Biochemist: The target is a bacterial NIF system FeS cluster assembly NifU C-terminal domain-containing protein, possibly just one domain of it: MTPEIAEQLKTSLTELVAQDGGAIELVQFTNDSIEFDLLLGDEGCADCVMPKQFLERIIFEKAQSICKDLKSVTLNDPR

The starting design is a 79-residue minibinder: SRRVRRLGKRLAREYVRLAGVNESAVIITDGDVEPRPEQLEGLSEEEREKVRRVARQARRIMRKAVEFLPREEAKAANQ

The two are predicted to dock like this:
Amino acid sequence: MTPEIAEQLKTSLTELVAQDGGAIELVQFTNDSIEFDLLLGDEGCADCVMPKQFLERIIFEKAQSICKDLKSVTLNDPR
Amino acid sequence: SRRVRRLGKRLAREYVRLAGVNESAVIITDGDVEPRPEQLEGLSEEEREKVRRVARQARRIMRKAVEFLPREEAKAANQ
């Protein structure tokens, strides 16, 4: 994927988790993969952010509509 | 978009099962997940709180999926 698509996906995932007190960092991307870090505040509401498998499924569905060649989305969840 | 709503309900059901709550203990409709009142009557207060918490989180997952994902079906035909 291009840097522009990677940034667009980061923004979308950030919007998905920001309402729950989470934040997203872009770790890296390749032509067909993207990796994010999920940042949760220790003082925040870790229970508010849904389990990572649901986040990955939702963002993967979104990402395939933008980047059809995408094969993998990884969300690093410290929980 | 009918496909996105169906995905949202599927994710909500999956979350309920993952959380260890019987799917019969909740009512899943478009945009809402509620505890089924008769299923709470035989439960301890601790179990009731769990069902309510799980229903609330499942509802949030469903609503985020519906809000987040694109409505691609409406553009399939320009007719």

What does the site look like?

Structural biologist: It is mostly helical. The target's Leu16, Met50, Pro51, Phe54 and Ile58 offer a hydrophobic surface, accompanied by charged Asp20, Arg57, Glu61 and Lys62. The binder meets it with helices 1 and 3 and the following loop. All the complexes are models, so every binding outcome is predicted rather than measured.

Biochemist: We begin with L11F+F68D. In helix 1, Leu11 touches target Phe54, Arg57 and Ile58; in helix 3, Phe68 sits among target Ser12, Leu16, Ile58, Ile59 and Lys62. Is this variant worth synthesizing for tighter binding?

Structural biologist: No, it is predicted to bind far worse, and no reliable complex emerges. Burying aspartate's charge in a largely hydrophobic pocket is probably costly, though either mutation could contribute.

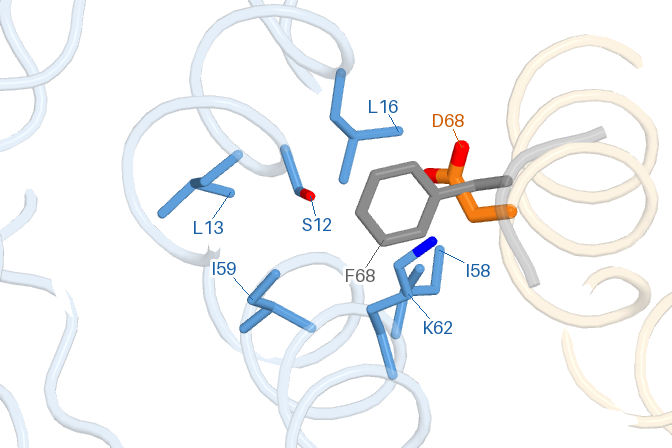
F68D laid onto the earlier pose, with the old side chain gray, the new one orange, and target residues including Leu16, Ile58 and Ile59 blue. Here and below, any dashes link polar atoms that lie close in one sampled model; the text goes by what most predictions agree on, which may be fewer bonds.

Biochemist: Back on the starting design, R60E+F68S replaces the same phenylalanine along with Arg60, which forms a salt bridge with target Asp20 and a hydrogen bond to the Cys48 backbone. Is this a worse binder?

Structural biologist: Yes, far worse by prediction, again without a trustworthy placement. Glutamate could repel target Asp20, and serine would leave the ring's pocket mostly empty, but their effects can't be separated.

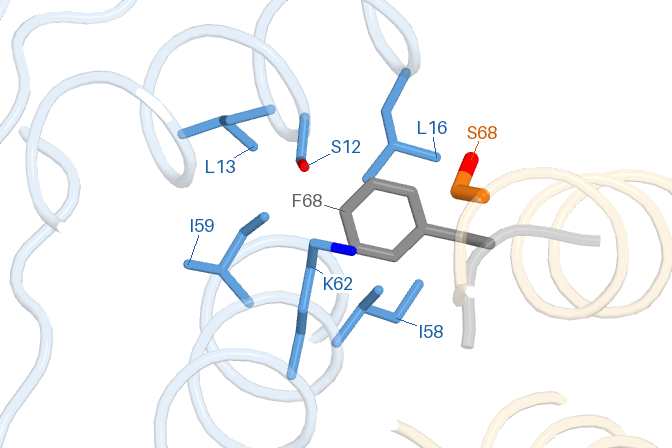
F68S amid target Ser12, Leu16, Ile58 and Ile59.

Biochemist: Binder Leu69, just past helix 3, rests against target Ile58, Glu61 and Lys62. Would L69F hurt binding?

Structural biologist: Yes, it's predicted to hurt badly. The binder's position becomes too uncertain to read contacts. Both residues are hydrophobic, so I suspect the larger, flat ring is a poor fit.

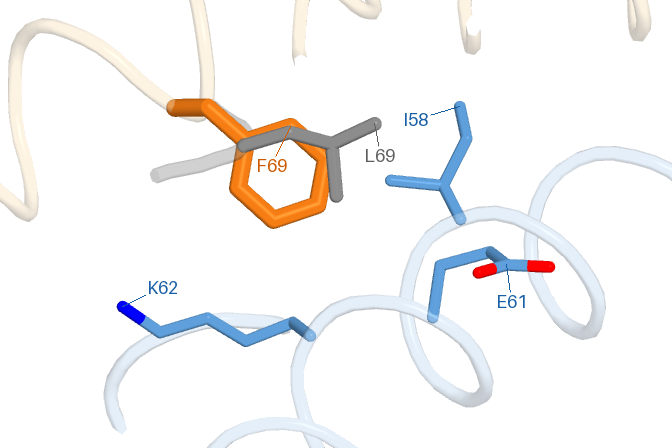
L69F beside target Ile58, Glu61 and Lys62.

Biochemist: Binder Arg10 lies near the similarly charged target Arg57, while binder Gln57, in helix 3, grazes the target from Asp47 to Met50. Is binding preserved, improved or reduced following R10W+Q57W?

Structural biologist: Preserved, in the models, so the starting design remains the current lead. Trp10 only brushes target Arg57, and Trp57 lies against Asp47 and Cys48. Removing a possible repulsion while adding contact apparently brings no net benefit.

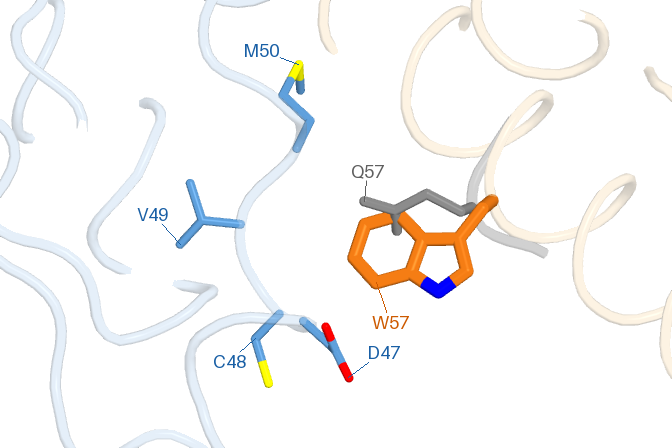
Q57W alongside target Asp47, Cys48, Val49 and Met50.

Biochemist: Lys64, in helix 3, touches target Leu16 and Met50, hydrogen-bonds to Gln19 and the Leu16 backbone, and pairs with Asp20. Does K64M hurt or help?

Structural biologist: It is predicted to hurt. Methionine keeps the packing against target Leu16 and Met50, and binder Gln57 gains contact with Met50, but the hydrogen bonds and salt bridge disappear. Lysine probably suits this spot because it offers both a greasy stem and a charged tip.

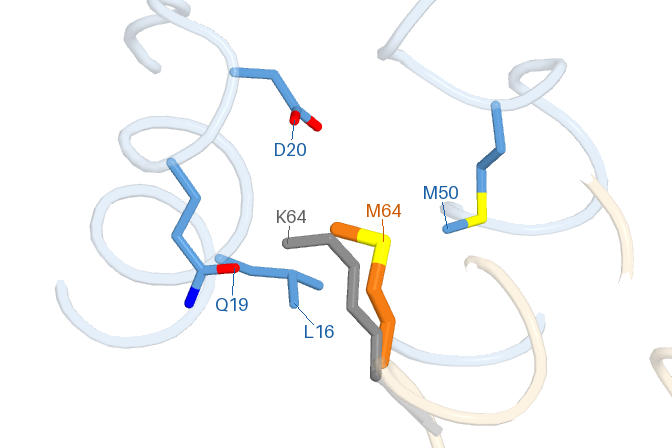
K64M with target Leu16, Gln19, Asp20 and Met50.

Biochemist: R3Y+Q57M replaces Arg3, which makes a salt bridge from helix 1 to target Glu61, and the loosely engaged Gln57. Which direction does binding move?

Structural biologist: Upward, by prediction, making this the current lead. Tyr3 hydrogen-bonds to target Glu61, and Met57 settles against Cys48 and Met50. A flexible hydrophobic chain plausibly suits those sulfur-containing neighbors, although this round alone can't assign credit.

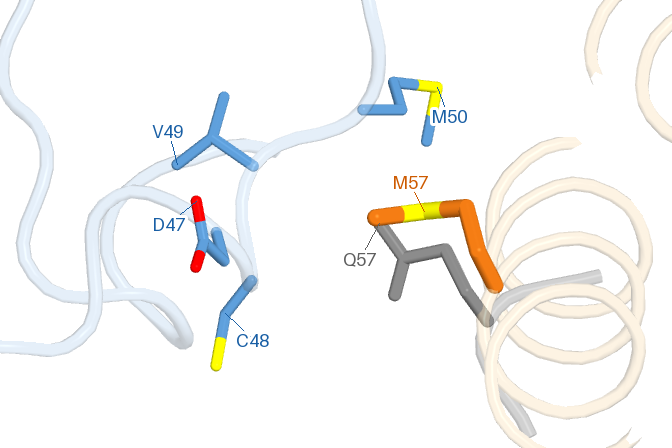
Q57M near target Asp47, Cys48, Val49 and Met50.

Biochemist: Y3R gives up that tyrosine's hydrogen bond to target Glu61 and restores arginine. Is it worth making for tighter binding?

Structural biologist: Probably not; predicted binding looks unchanged, so the current lead keeps Tyr3. The salt bridge returns, and either interaction seems adequate. Since this variant differs from the start only by Q57M, methionine probably supplied the previous gain.

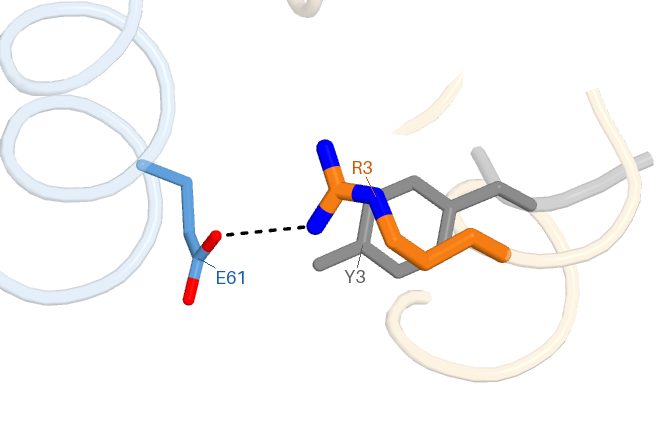
Y3R opposite target Glu61.

Biochemist: Binder Ile61, in helix 3, contacts target Met50 and Phe54. After I61Y, is the binder worse than the current lead?

Structural biologist: No, it is expected to bind better, and I61Y is carried forward. The ring lies against target Val49, Met50 and Pro51, and tyrosine hydrogen-bonds to the Asp47 backbone. That combination apparently outweighs losses elsewhere: binder Leu11 leaves target Arg57, binder Met57 leaves Met50, and binder Lys64 loses its backbone hydrogen bond to Leu16. Binder Phe68 also gains a backbone hydrogen bond with target Lys62, and Pro70 meets target Ser65.

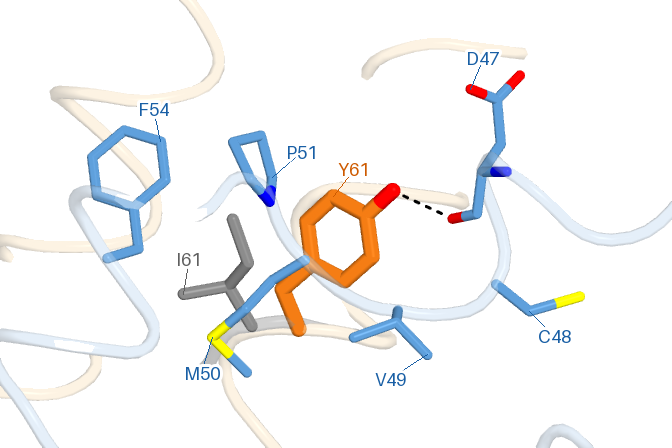
I61Y with target Asp47 through Pro51, and Phe54.

Biochemist: Glu72, in the loop after helix 3, has no consistent target contact. Would E72F hurt how the binder sticks?

Structural biologist: Yes, the predicted loss is large. Phe72 reaches target Lys62, and binder Leu11 picks up Arg57 and Ile58, but binder Lys64 and Leu69 lose their packing on Leu16 and Glu61, respectively. The ring may pull the binder out of its favored seating.

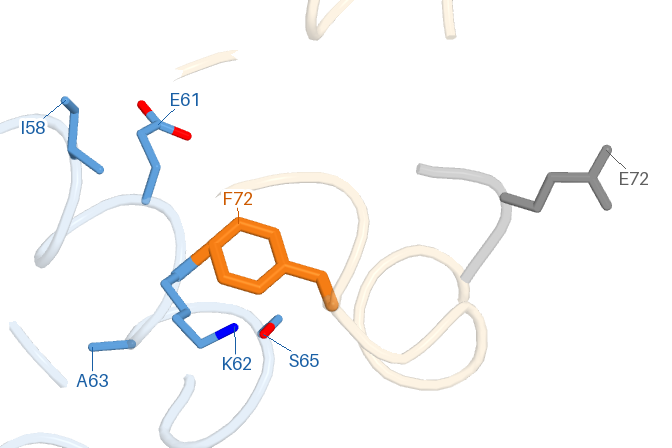
E72F, with the old binder laid onto the new pose, near target Glu61, Lys62 and Ser65.

Biochemist: In the current lead, Leu11 touches target Phe54, while loop residue Ala77 makes no lasting contact. Does L11F+A77E preserve, improve or reduce binding?

Structural biologist: It sharply reduces predicted binding. Phe11 touches target Phe54, Arg57 and Ile58, Glu77 remains unengaged, and binder Ala65 loses Ile58. The bulkier ring might prop helix 3 away from the surface, though an effect of the added charge can't be excluded.

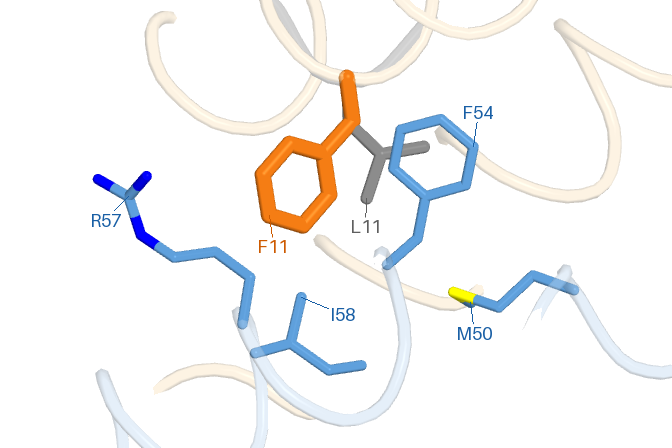
L11F facing target Met50, Phe54, Arg57 and Ile58.

Biochemist: Binder Phe68 now nestles among target Ser12, Leu13, Leu16, Ile58, Ile59 and Lys62. Say whether F68W hurts or helps.

Structural biologist: It hurts, according to the prediction. Tryptophan keeps those neighbors and adds hydrogen bonds to target Ser12, so the contacts don't explain the loss. Perhaps the larger ring fits only with strain.

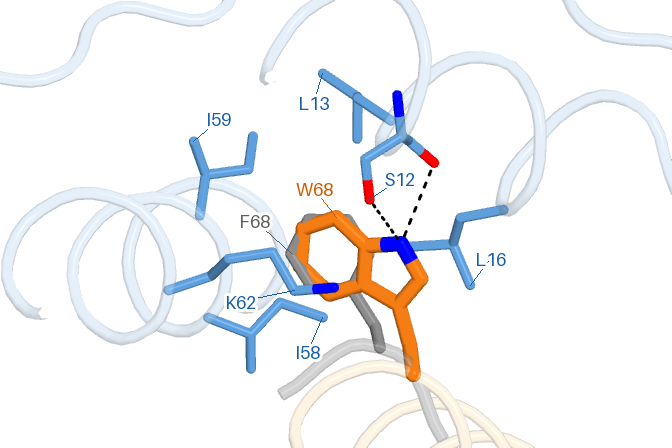
F68W surrounded by target Ser12, Leu13, Leu16, Ile58, Ile59 and Lys62.

Biochemist: R60F+F68W combines that pocket mutation with replacing Arg60, the binder's salt-bridge partner for target Asp20. Which way does binding go?

Structural biologist: Steeply downward in the prediction, with no dependable bound arrangement. F68W alone is milder, which suggests R60F adds damage, probably because phenylalanine cannot pair with aspartate.

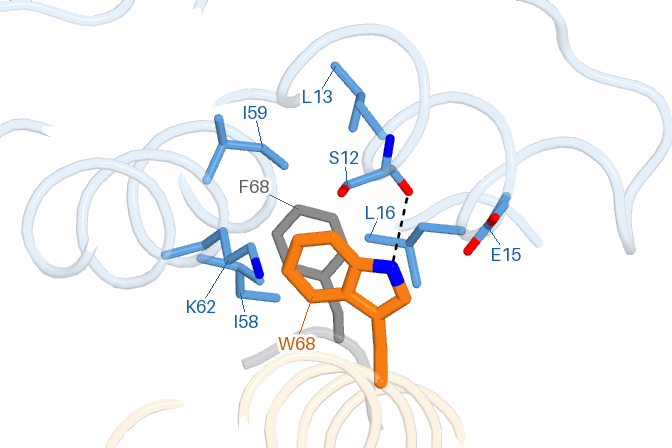
F68W with target residues including Ser12, Glu15, Leu16 and Ile58.

Biochemist: Arg36 sits in a binder loop without a steady partner on the target. Is R36K worth synthesizing to tighten binding?

Structural biologist: Probably not; computed binding is about the same, and Arg36 stays. Lysine finds no partner either, and keeping the charge away from the interface presumably changes little.

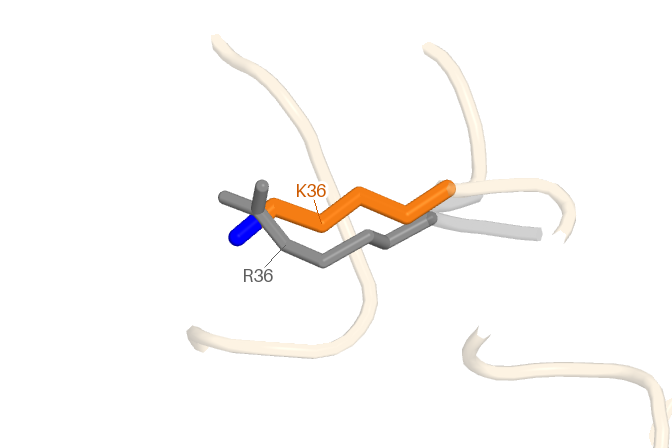
R36K, with no target residue close enough to be drawn.

Biochemist: Tyr15, in helix 1, leans on target Pro51 and Phe54. Does Y15I make a worse binder than the current lead?

Structural biologist: Yes, it is predicted to bind much worse. Isoleucine retains target Phe54 but loses Pro51, while binder Tyr61 gains hydrogen bonds to the Cys48 and Val49 backbones. Aromatic rings often stack well on proline, and the shorter, branched chain probably can't span both partners.

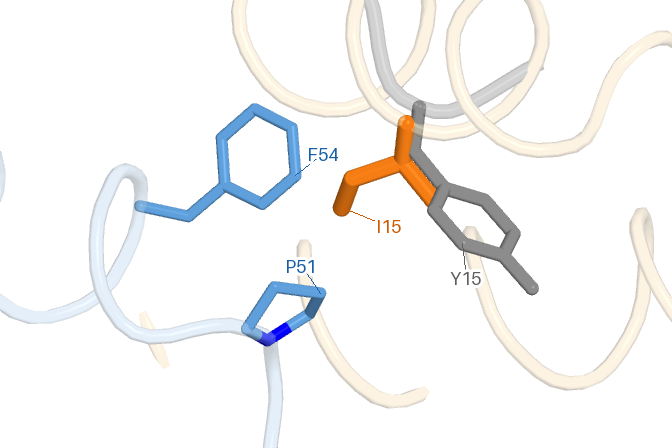
Y15I next to target Pro51 and Phe54.

Biochemist: Y3R+L11I changes binder Tyr3, hydrogen-bonded to target Glu61, and binder Leu11, resting on Phe54. Would that hurt?

Structural biologist: No, it's actually predicted to help, and both mutations join the current lead. Arg3 regains its salt bridge, and Ile11 still touches target Phe54. Y3R was neutral in an earlier background, which points toward L11I or the combination. The contacts reveal no clear reason, though a subtle difference in fit is possible.

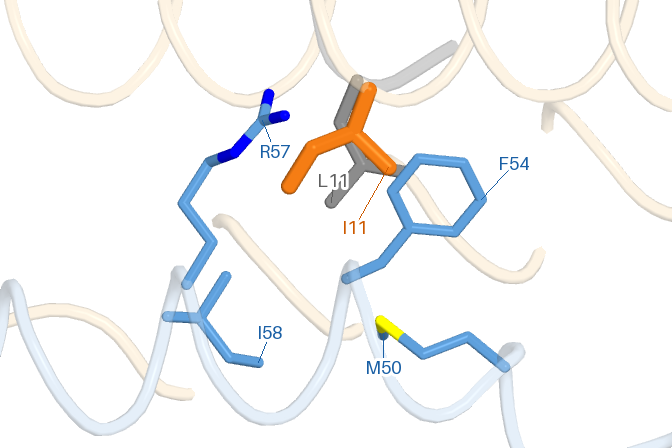
L11I facing target Met50, Phe54, Arg57 and Ile58.

Biochemist: Neither Arg71 nor Glu72 in the binder's loop consistently touches the target. Is binding preserved, improved or reduced following R71F+E72F?

Structural biologist: Greatly reduced, in the models. Phe71 stays unengaged, Phe72 meets target Lys62 and Ile66, and binder Pro70 loses Lys62. As with E72F alone, new contact seems to come at the expense of existing packing, though R71F may contribute.

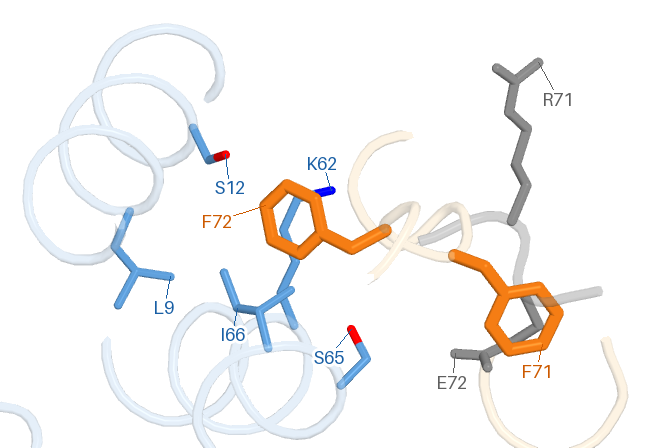
R71F+E72F, with the old binder laid onto the new pose, near target Lys62, Ser65 and Ile66.

Biochemist: Which design comes out best overall?

Structural biologist: The one carrying L11I+Q57M+I61Y, with position 3 back to arginine: SRRVRRLGKRIAREYVRLAGVNESAVIITDGDVEPRPEQLEGLSEEEREKVRRVARMARRYMRKAVEFLPREEAKAANQ

It is predicted to bind far better than the start, with a confidently modeled interface in which Met57 now rests on target Asp47.

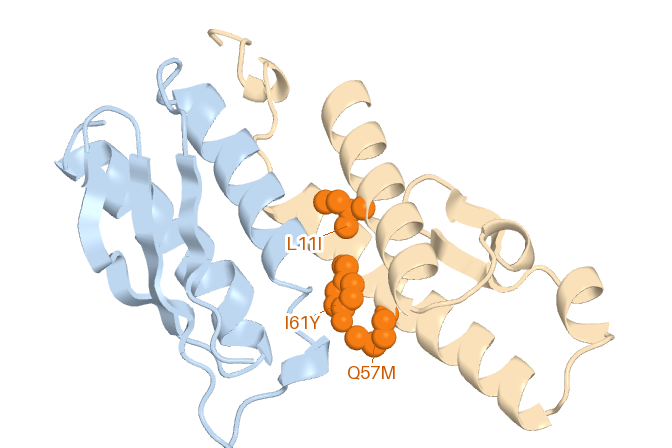
The whole final complex, target pale blue and binder pale orange, with side chains that differ from the start as orange spheres.

Biochemist: So what does this target want from a binder?

Structural biologist: The predictions favor closely fitted hydrophobic residues supported by complementary charges. On helix 3, that means Phe68 in the pocket around target Leu16, Ile58 and Ile59, followed by Leu69. They favor Tyr61 against target Val49 to Pro51, with its hydrogen bond to the Asp47 backbone, flexible Met57 nearby, and positive Arg60 and Lys64 facing target Asp20.

On helix 1, they favor aromatic Tyr15 across target Pro51 and Phe54, and aliphatic Ile11 against Phe54. Position 3 accepts arginine or tyrosine opposite target Glu61. Binder Glu14 pairs with target Arg57, although no mutation tests it.

They argue against removing the positive charges near target Asp20 or shortening binder Tyr15 to isoleucine. Designs with a small polar residue or tryptophan at binder position 68, or phenylalanine at 11, 69 or 72, also fare worse, even in cases where the larger ring adds modeled contacts.